# Shaping a nanobody against acylphosphatase

This site on a Bacteroidota acylphosphatase poses a mixed chemical problem: greasy helical side chains lie among acidic residues, beside a polar loop. A binder must cover that surface while compensating any polar groups it takes away from water.

Target sequence: MKHLNIIITGKVQGVGFRETTKIIANQMMVTGFVRNEKDGSVYIEAEGENVFLEEFVNWCHEGPDRSRVENVAVSDGEVKNYRNFEILRK

Starting nanobody (VHH): QWQLVESGGGLVQAGGSLRLSCTASGFTVRDYAQGWYRQTAGNEREWVAFIQDSGSPFYADSVKGRFTISRDNAKNTVYLQMNSLKPEDTAVYYCAAFALGRRPEFHWGQGTPVTVSS

Structure prediction before any mutation:
Amino acid sequence: MKHLNIIITGKVQGVGFRETTKIIANQMMVTGFVRNEKDGSVYIEAEGENVFLEEFVNWCHEGPDRSRVENVAVSDGEVKNYRNFEILRK
Amino acid sequence: QWQLVESGGGLVQAGGSLRLSCTASGFTVRDYAQGWYRQTAGNEREWVAFIQDSGSPFYADSVKGRFTISRDNAKNTVYLQMNSLKPEDTAVYYCAAFALGRRPEFHWGQGTPVTVSS
Repeated sequence: MKHLNIIITGKVQGVGFRETTKIIANQMMVTGFVRNEKDGSVYIEAEGENVFLEEFVNWCHEGPDRSRVENVAVSDGEVKNYRNFEILRK
Repeated sequence: QWQLVESGGGLVQAGGSLRLSCTASGFTVRDYAQGWYRQTAGNEREWVAFIQDSGSPFYADSVKGRFTISRDNAKNTVYLQMNSLKPEDTAVYYCAAFALGRRPEFHWGQGTPVTVSS
């Protein structure tokens, strides 16, 4: 069980990123949340087994079809034991 | 047209073995990650085993040392070898394949029931 903080920059808002992220997380047994940030980035906290987090981060570098991902910044964090994966509005 | 078909389920005594097969059509398993999942009535589906597109296998703690996932690219088939079966392993077993790209795809088989009698 690991916790990752992920910051995704580029053309990443208004392109279905959050919705696609939630679908992938549920299939990959990843918990946490995703939200849009006011600076135009997408912020994710993701918890799960290392292999599924690797697959999840690899996908974040590609993003959904309408997106253009310019950077993915990943850092480790303290496990918070999220129970599901949510889209947060604020 | 994607299709995944599981086979090899059935009734087995505790301590016994079964090998589940998942044969794909409409895509080549070499290029996708696959997993095995199981579900009992009234419960959420739980992860059992996962094989990356690279071929690296991973297991849930409850099955480590007893189950082995493998892939035969020539037969377009993924296997789950289940040894030392316990009544707690009784479930419907599902195979899944996915590709995480710009248009992620998730495909599930119809399931194969496994019953482990005490």

All structures and binding changes here are computed, not measured. Numbering runs sequentially along each chain rather than following an antibody scheme. Each mutant is made from, and compared with, the best design so far, called the incumbent.

## 1. F98V

Q: If we swap in F98V, does the binder hold the target any differently?

A: Yes, its predicted hold is far weaker. Phe98 in CDR3 rests against target Met28, whereas valine yields no reliable bound structure. It is probably too short to replace the ring, and Phe98 stays.

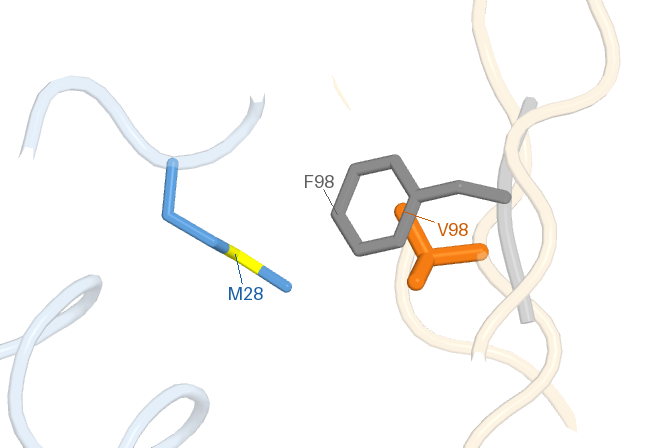
F98V beside target Met28, with the old side chain gray, the new one orange and the target blue. Each close-up shows one of several predicted models, with close polar atoms joined by dashes; the description keeps to bonds found in a majority of the models.

## 2. F58H

Q: What would you expect from F58H?

A: Expect stronger binding, making this mutant the incumbent. Either ring at this CDR2 position touches target Val51, so the contacts do not explain the gain.

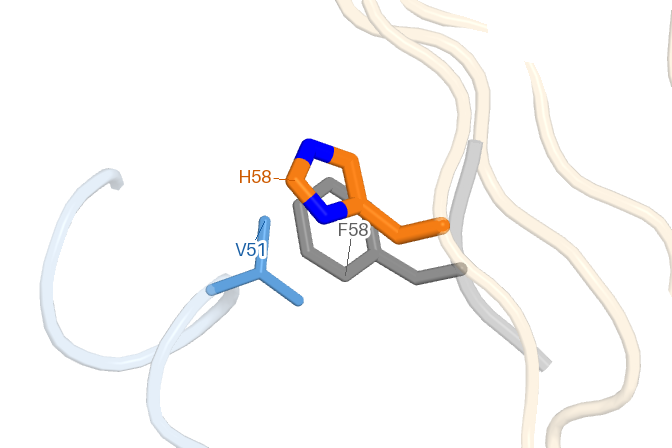
F58H beside target Val51.

## 3. L100T

Q: What's the likely effect of L100T?

A: A large predicted loss. Leu100 in CDR3 nestles among target Ile24, Met28, Glu55 and Trp59. Threonine reaches only Met28 and Trp59, and binder Arg102 loses its packing against target Pro64. The smaller, more polar residue seems to underfill this largely hydrophobic spot.

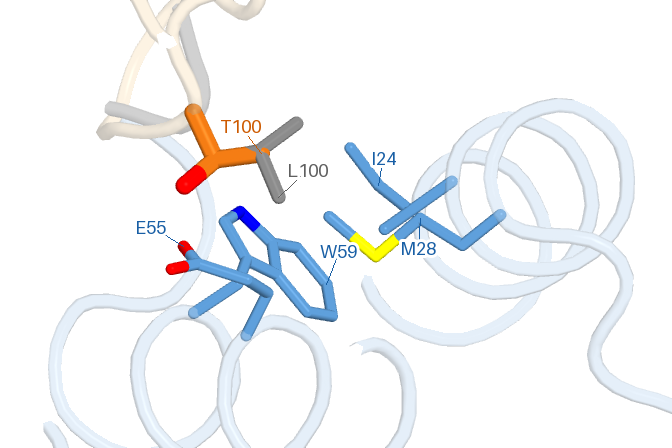
L100T among target Ile24, Met28, Glu55 and Trp59.

## 4. P104Y

Q: Does P104Y disrupt association with the target?

A: Yes, modelled association weakens. Tyrosine keeps this CDR3 proline's contacts with target Thr20 and Ile24 and adds Ile23, but binder Arg102 no longer packs against target Pro64. Proline's rigidity may help the loop more than the added contact does.

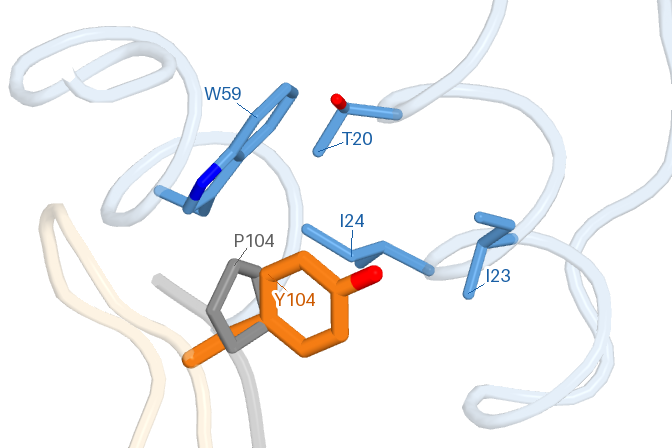
P104Y with target Thr20, Ile23, Ile24 and Trp59.

## 5. F106V

Q: What happens to binding if we go with F106V?

A: It is predicted to get much weaker. Phe106 in CDR3 spans target Ile23, Ile24 and Gln27, and with valine no dependable binding arrangement emerges. Covering this stretch of helix probably takes a broad nonpolar surface.

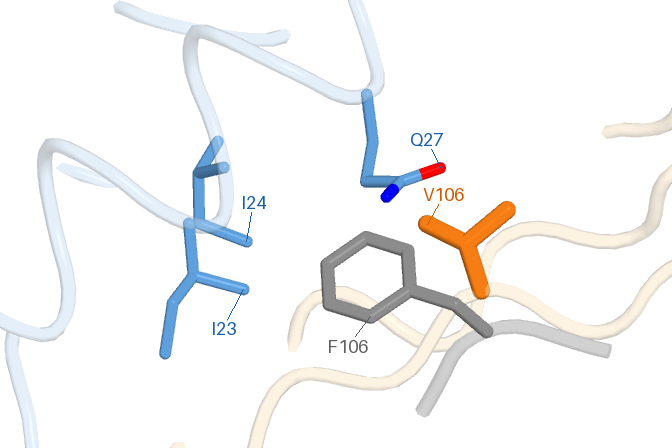
F106V with target Ile23, Ile24 and Gln27.

## 6. R102Y

Q: Does swapping in R102Y change the binder's hold?

A: Yes, the computed hold loosens. Arg102 in CDR3 hydrogen-bonds to the target backbone at Glu62, Pro64, Asp65 and Ser67, and forms a salt bridge with Asp65. Tyrosine merely leans on Asp65, while binder Arg103 stops packing there. Losing the hydrogen bonds to this loop is a plausible cause.

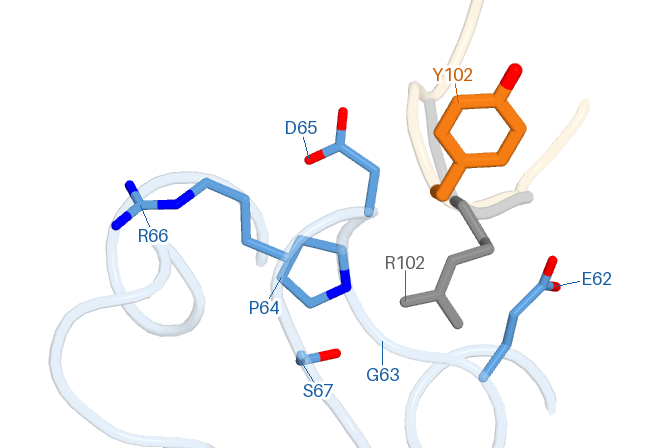
R102Y beside the target stretch from Glu62 to Ser67.

## 7. G101D

Q: What should we expect if G101D is applied?

A: Expect far weaker binding. Gly101 in CDR3 hydrogen-bonds through its backbone to target Trp59, but the aspartate mutant cannot be placed with confidence. Repulsion from nearby target Glu62 may be responsible.

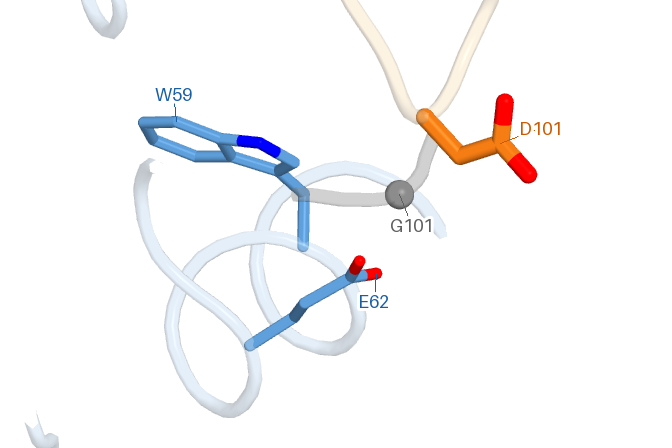
G101D near target Trp59 and Glu62.

## 8. R102H

Q: What is R102H likely to do?

A: Little to predicted binding, so Arg102 stays. Histidine gives up the salt bridge but still lies against target Glu62, Pro64 and Asp65. It keeps the backbone-to-backbone bond with Asp65 and trades the other hydrogen bonds for one to the backbone of target Gly63. Set beside tyrosine, this suggests that engaging the loop's backbone matters more than charge.

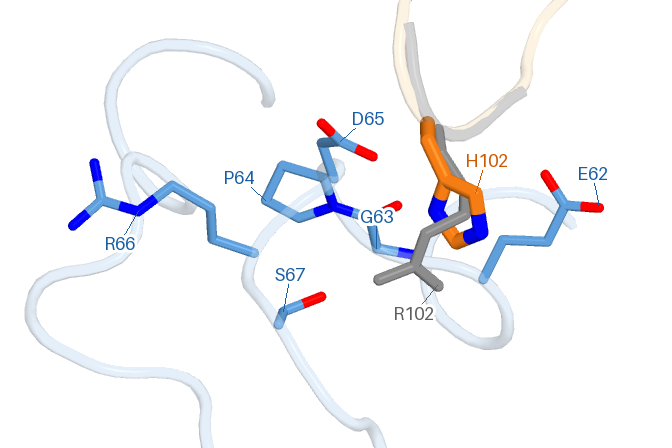
R102H beside target residues Glu62 through Ser67.

## 9. F50Q

Q: Does F50Q disrupt the association?

A: Yes, severely, according to the prediction. Phe50 in CDR2 lies across target Val51, Phe52 and Glu55. Glutamine packs only against Phe52, and its new hydrogen bond to Glu55 apparently cannot repay the lost hydrophobic coverage.

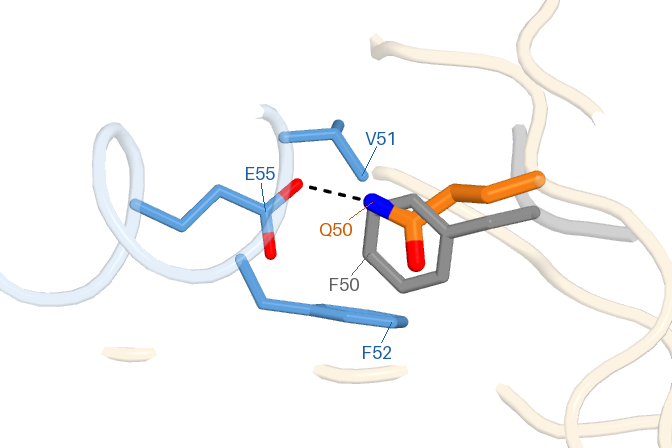
F50Q with target Val51, Phe52 and Glu55.

## 10. G101T

Q: What happens if we go with G101T?

A: Predicted binding improves, and G101T joins F58H in the incumbent. The backbone bond to target Trp59 persists, while binder Arg102 loses its packing against target Asp65, so the contacts leave the gain unexplained. Threonine may stiffen CDR3 without bringing aspartate's charge.

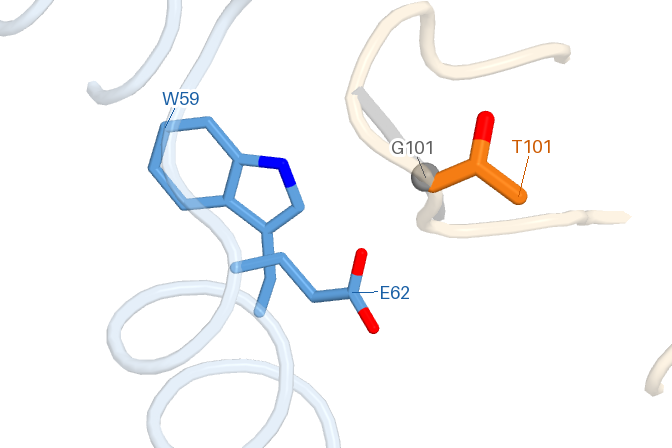
G101T near target Trp59 and Glu62.

## 11. A99L

Q: With A99L swapped in, does the binder hold on differently?

A: Yes, it is predicted to hold on better, and the mutation is kept. Neither residue at this CDR3 position touches the target consistently, but binder Arg102 settles back against target Asp65. Leucine may act indirectly by supporting the loop.

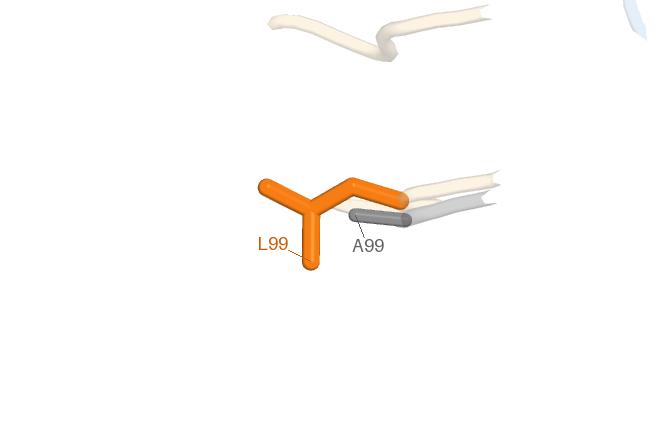
A99L, with no target residue close enough to draw.

## 12. R103N

Q: What would you expect of R103N?

A: Expect roughly unchanged binding, so the incumbent stands. Arg103 in CDR3 packs against target Asp65 and forms a salt bridge with it. Asparagine offers a hydrogen bond instead, while binder Arg102 loses its backbone-to-backbone bond to Asp65. A neutral polar partner seems sufficient here.

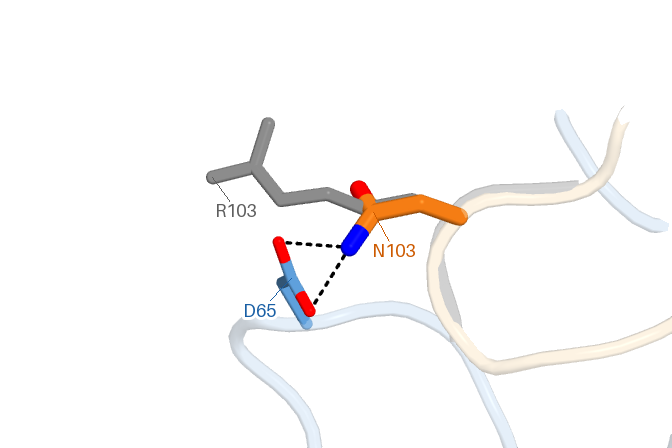
R103N beside target Asp65.

## 13. F50V

Q: What's the likely effect of F50V?

A: A loss in modelled binding. Valine keeps the ring's contacts with target Val51 and Phe52 but misses Glu55, and binder Phe106 loses touch with target Ile23. Together with glutamine's larger setback, this suggests that both hydrophobicity and reach count.

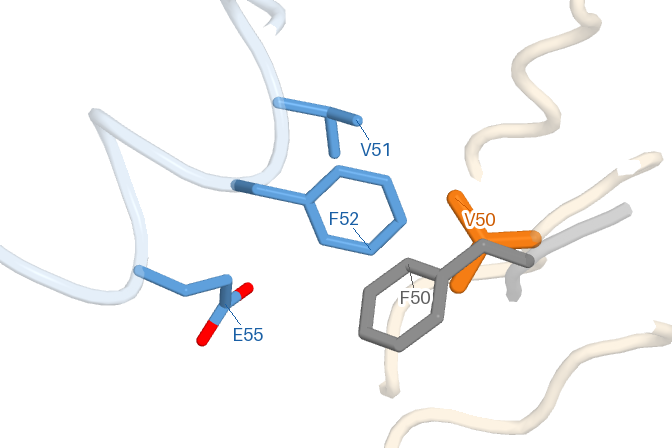
F50V with target Val51, Phe52 and Glu55.

## 14. L100R

Q: Does L100R disrupt the binder's association?

A: Yes, computed association suffers greatly. Leucine fits among target Ile24, Met28, Glu55 and Trp59, whereas arginine gives no trustworthy complex. Despite the nearby glutamate, a long, charged side chain is probably costly to bury here.

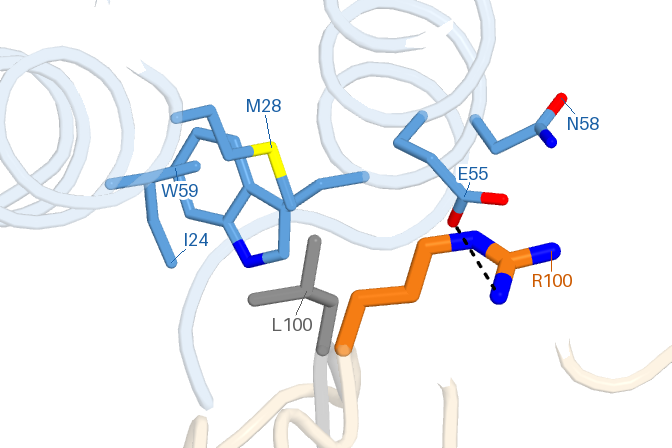
L100R among target Ile24, Met28, Glu55, Asn58 and Trp59.

## 15. Q34F

Q: What happens to binding with Q34F?

A: It is predicted to improve, and this mutant becomes the incumbent. Neither residue at this CDR1 position makes lasting target contact, so the interface offers no explanation. Better packing within the nanobody is one possibility.

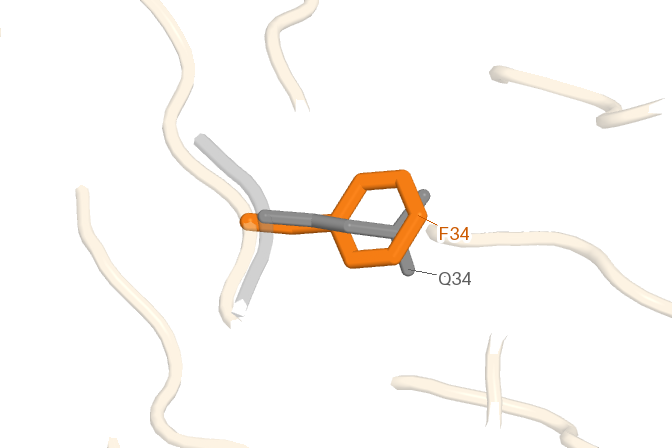
Q34F, with no target residue near enough to show.

## 16. F106H

Q: If we swap in F106H, does the hold change?

A: Yes, the modelled hold weakens. Histidine keeps target Gln27 but loses phenylalanine's contacts with Ile23 and Ile24, although binder Trp47 picks up target Val51. A smaller, polar ring appears a poor match for the isoleucines.

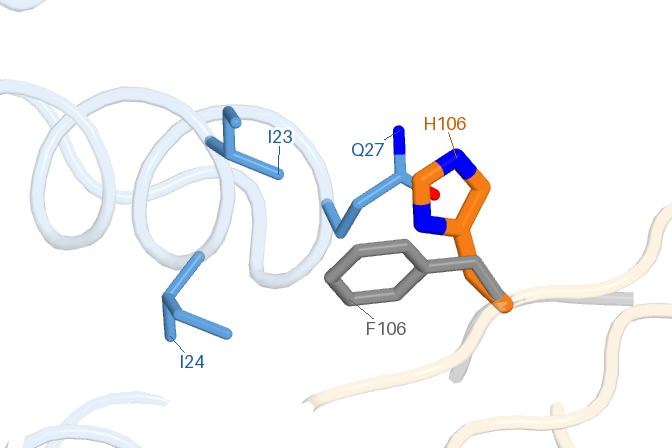
F106H with target Ile23, Ile24 and Gln27.

## 17. R30S

Q: What would you expect if R30S were applied?

A: Expect about the same binding, so Arg30 remains. Neither arginine nor serine at this CDR1 position engages the target steadily, which fits the neutral result.

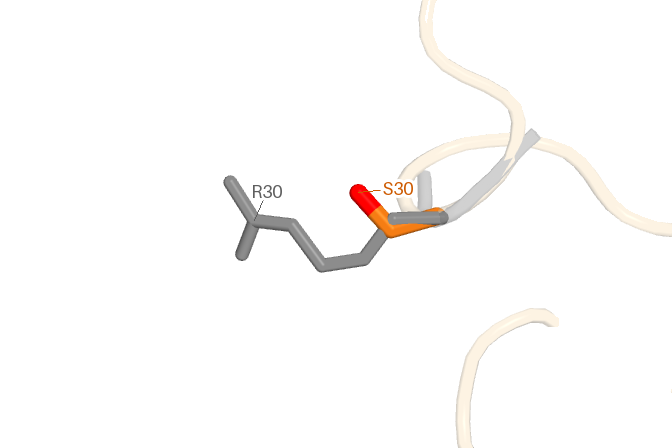
R30S, with no target residue within drawing range.

## What this target wants

The best design carries Q34F/F58H/A99L/G101T and is predicted to bind far better than the start, with a confidently modelled interface.

Final sequence: QWQLVESGGGLVQAGGSLRLSCTASGFTVRDYAFGWYRQTAGNEREWVAFIQDSGSPHYADSVKGRFTISRDNAKNTVYLQMNSLKPEDTAVYYCAAFLLTRRPEFHWGQGTPVTVSS

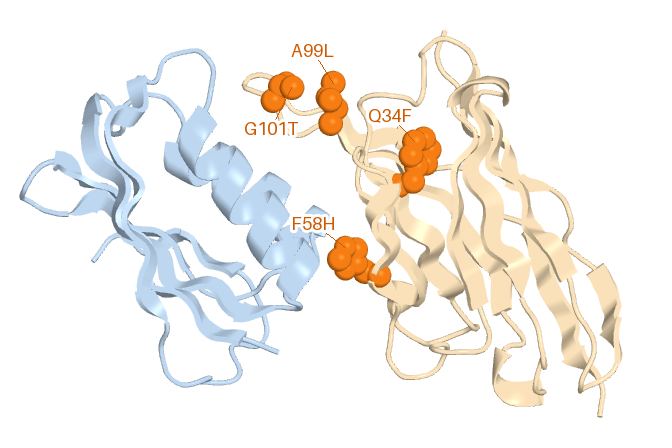
The final complex, with the target pale blue, the binder pale orange and side chains that differ from the start as orange spheres.

The predictions favor substantial hydrophobic side chains over the target's helices: binder Phe50 on Val51 and Phe52, Phe98 on Met28, Leu100 among Ile24, Met28 and Trp59, and Phe106 on Ile23 and Ile24. Binder Tyr37, Trp47, Gln52 and Trp108 also make contacts, but their importance is untested.

At the target loop around Asp65, they favor hydrogen bonding, with arginine or histidine at binder position 102 and arginine or asparagine at 103. Either charge appears dispensable on its own. They also prefer His58, Thr101, Leu99 and Phe34 in the binder, the last two without steady target contact.

The predictions argue against shrinking the hydrophobic anchors or making them polar or charged, against aspartate at binder position 101, and against tyrosine in place of Arg102 or Pro104.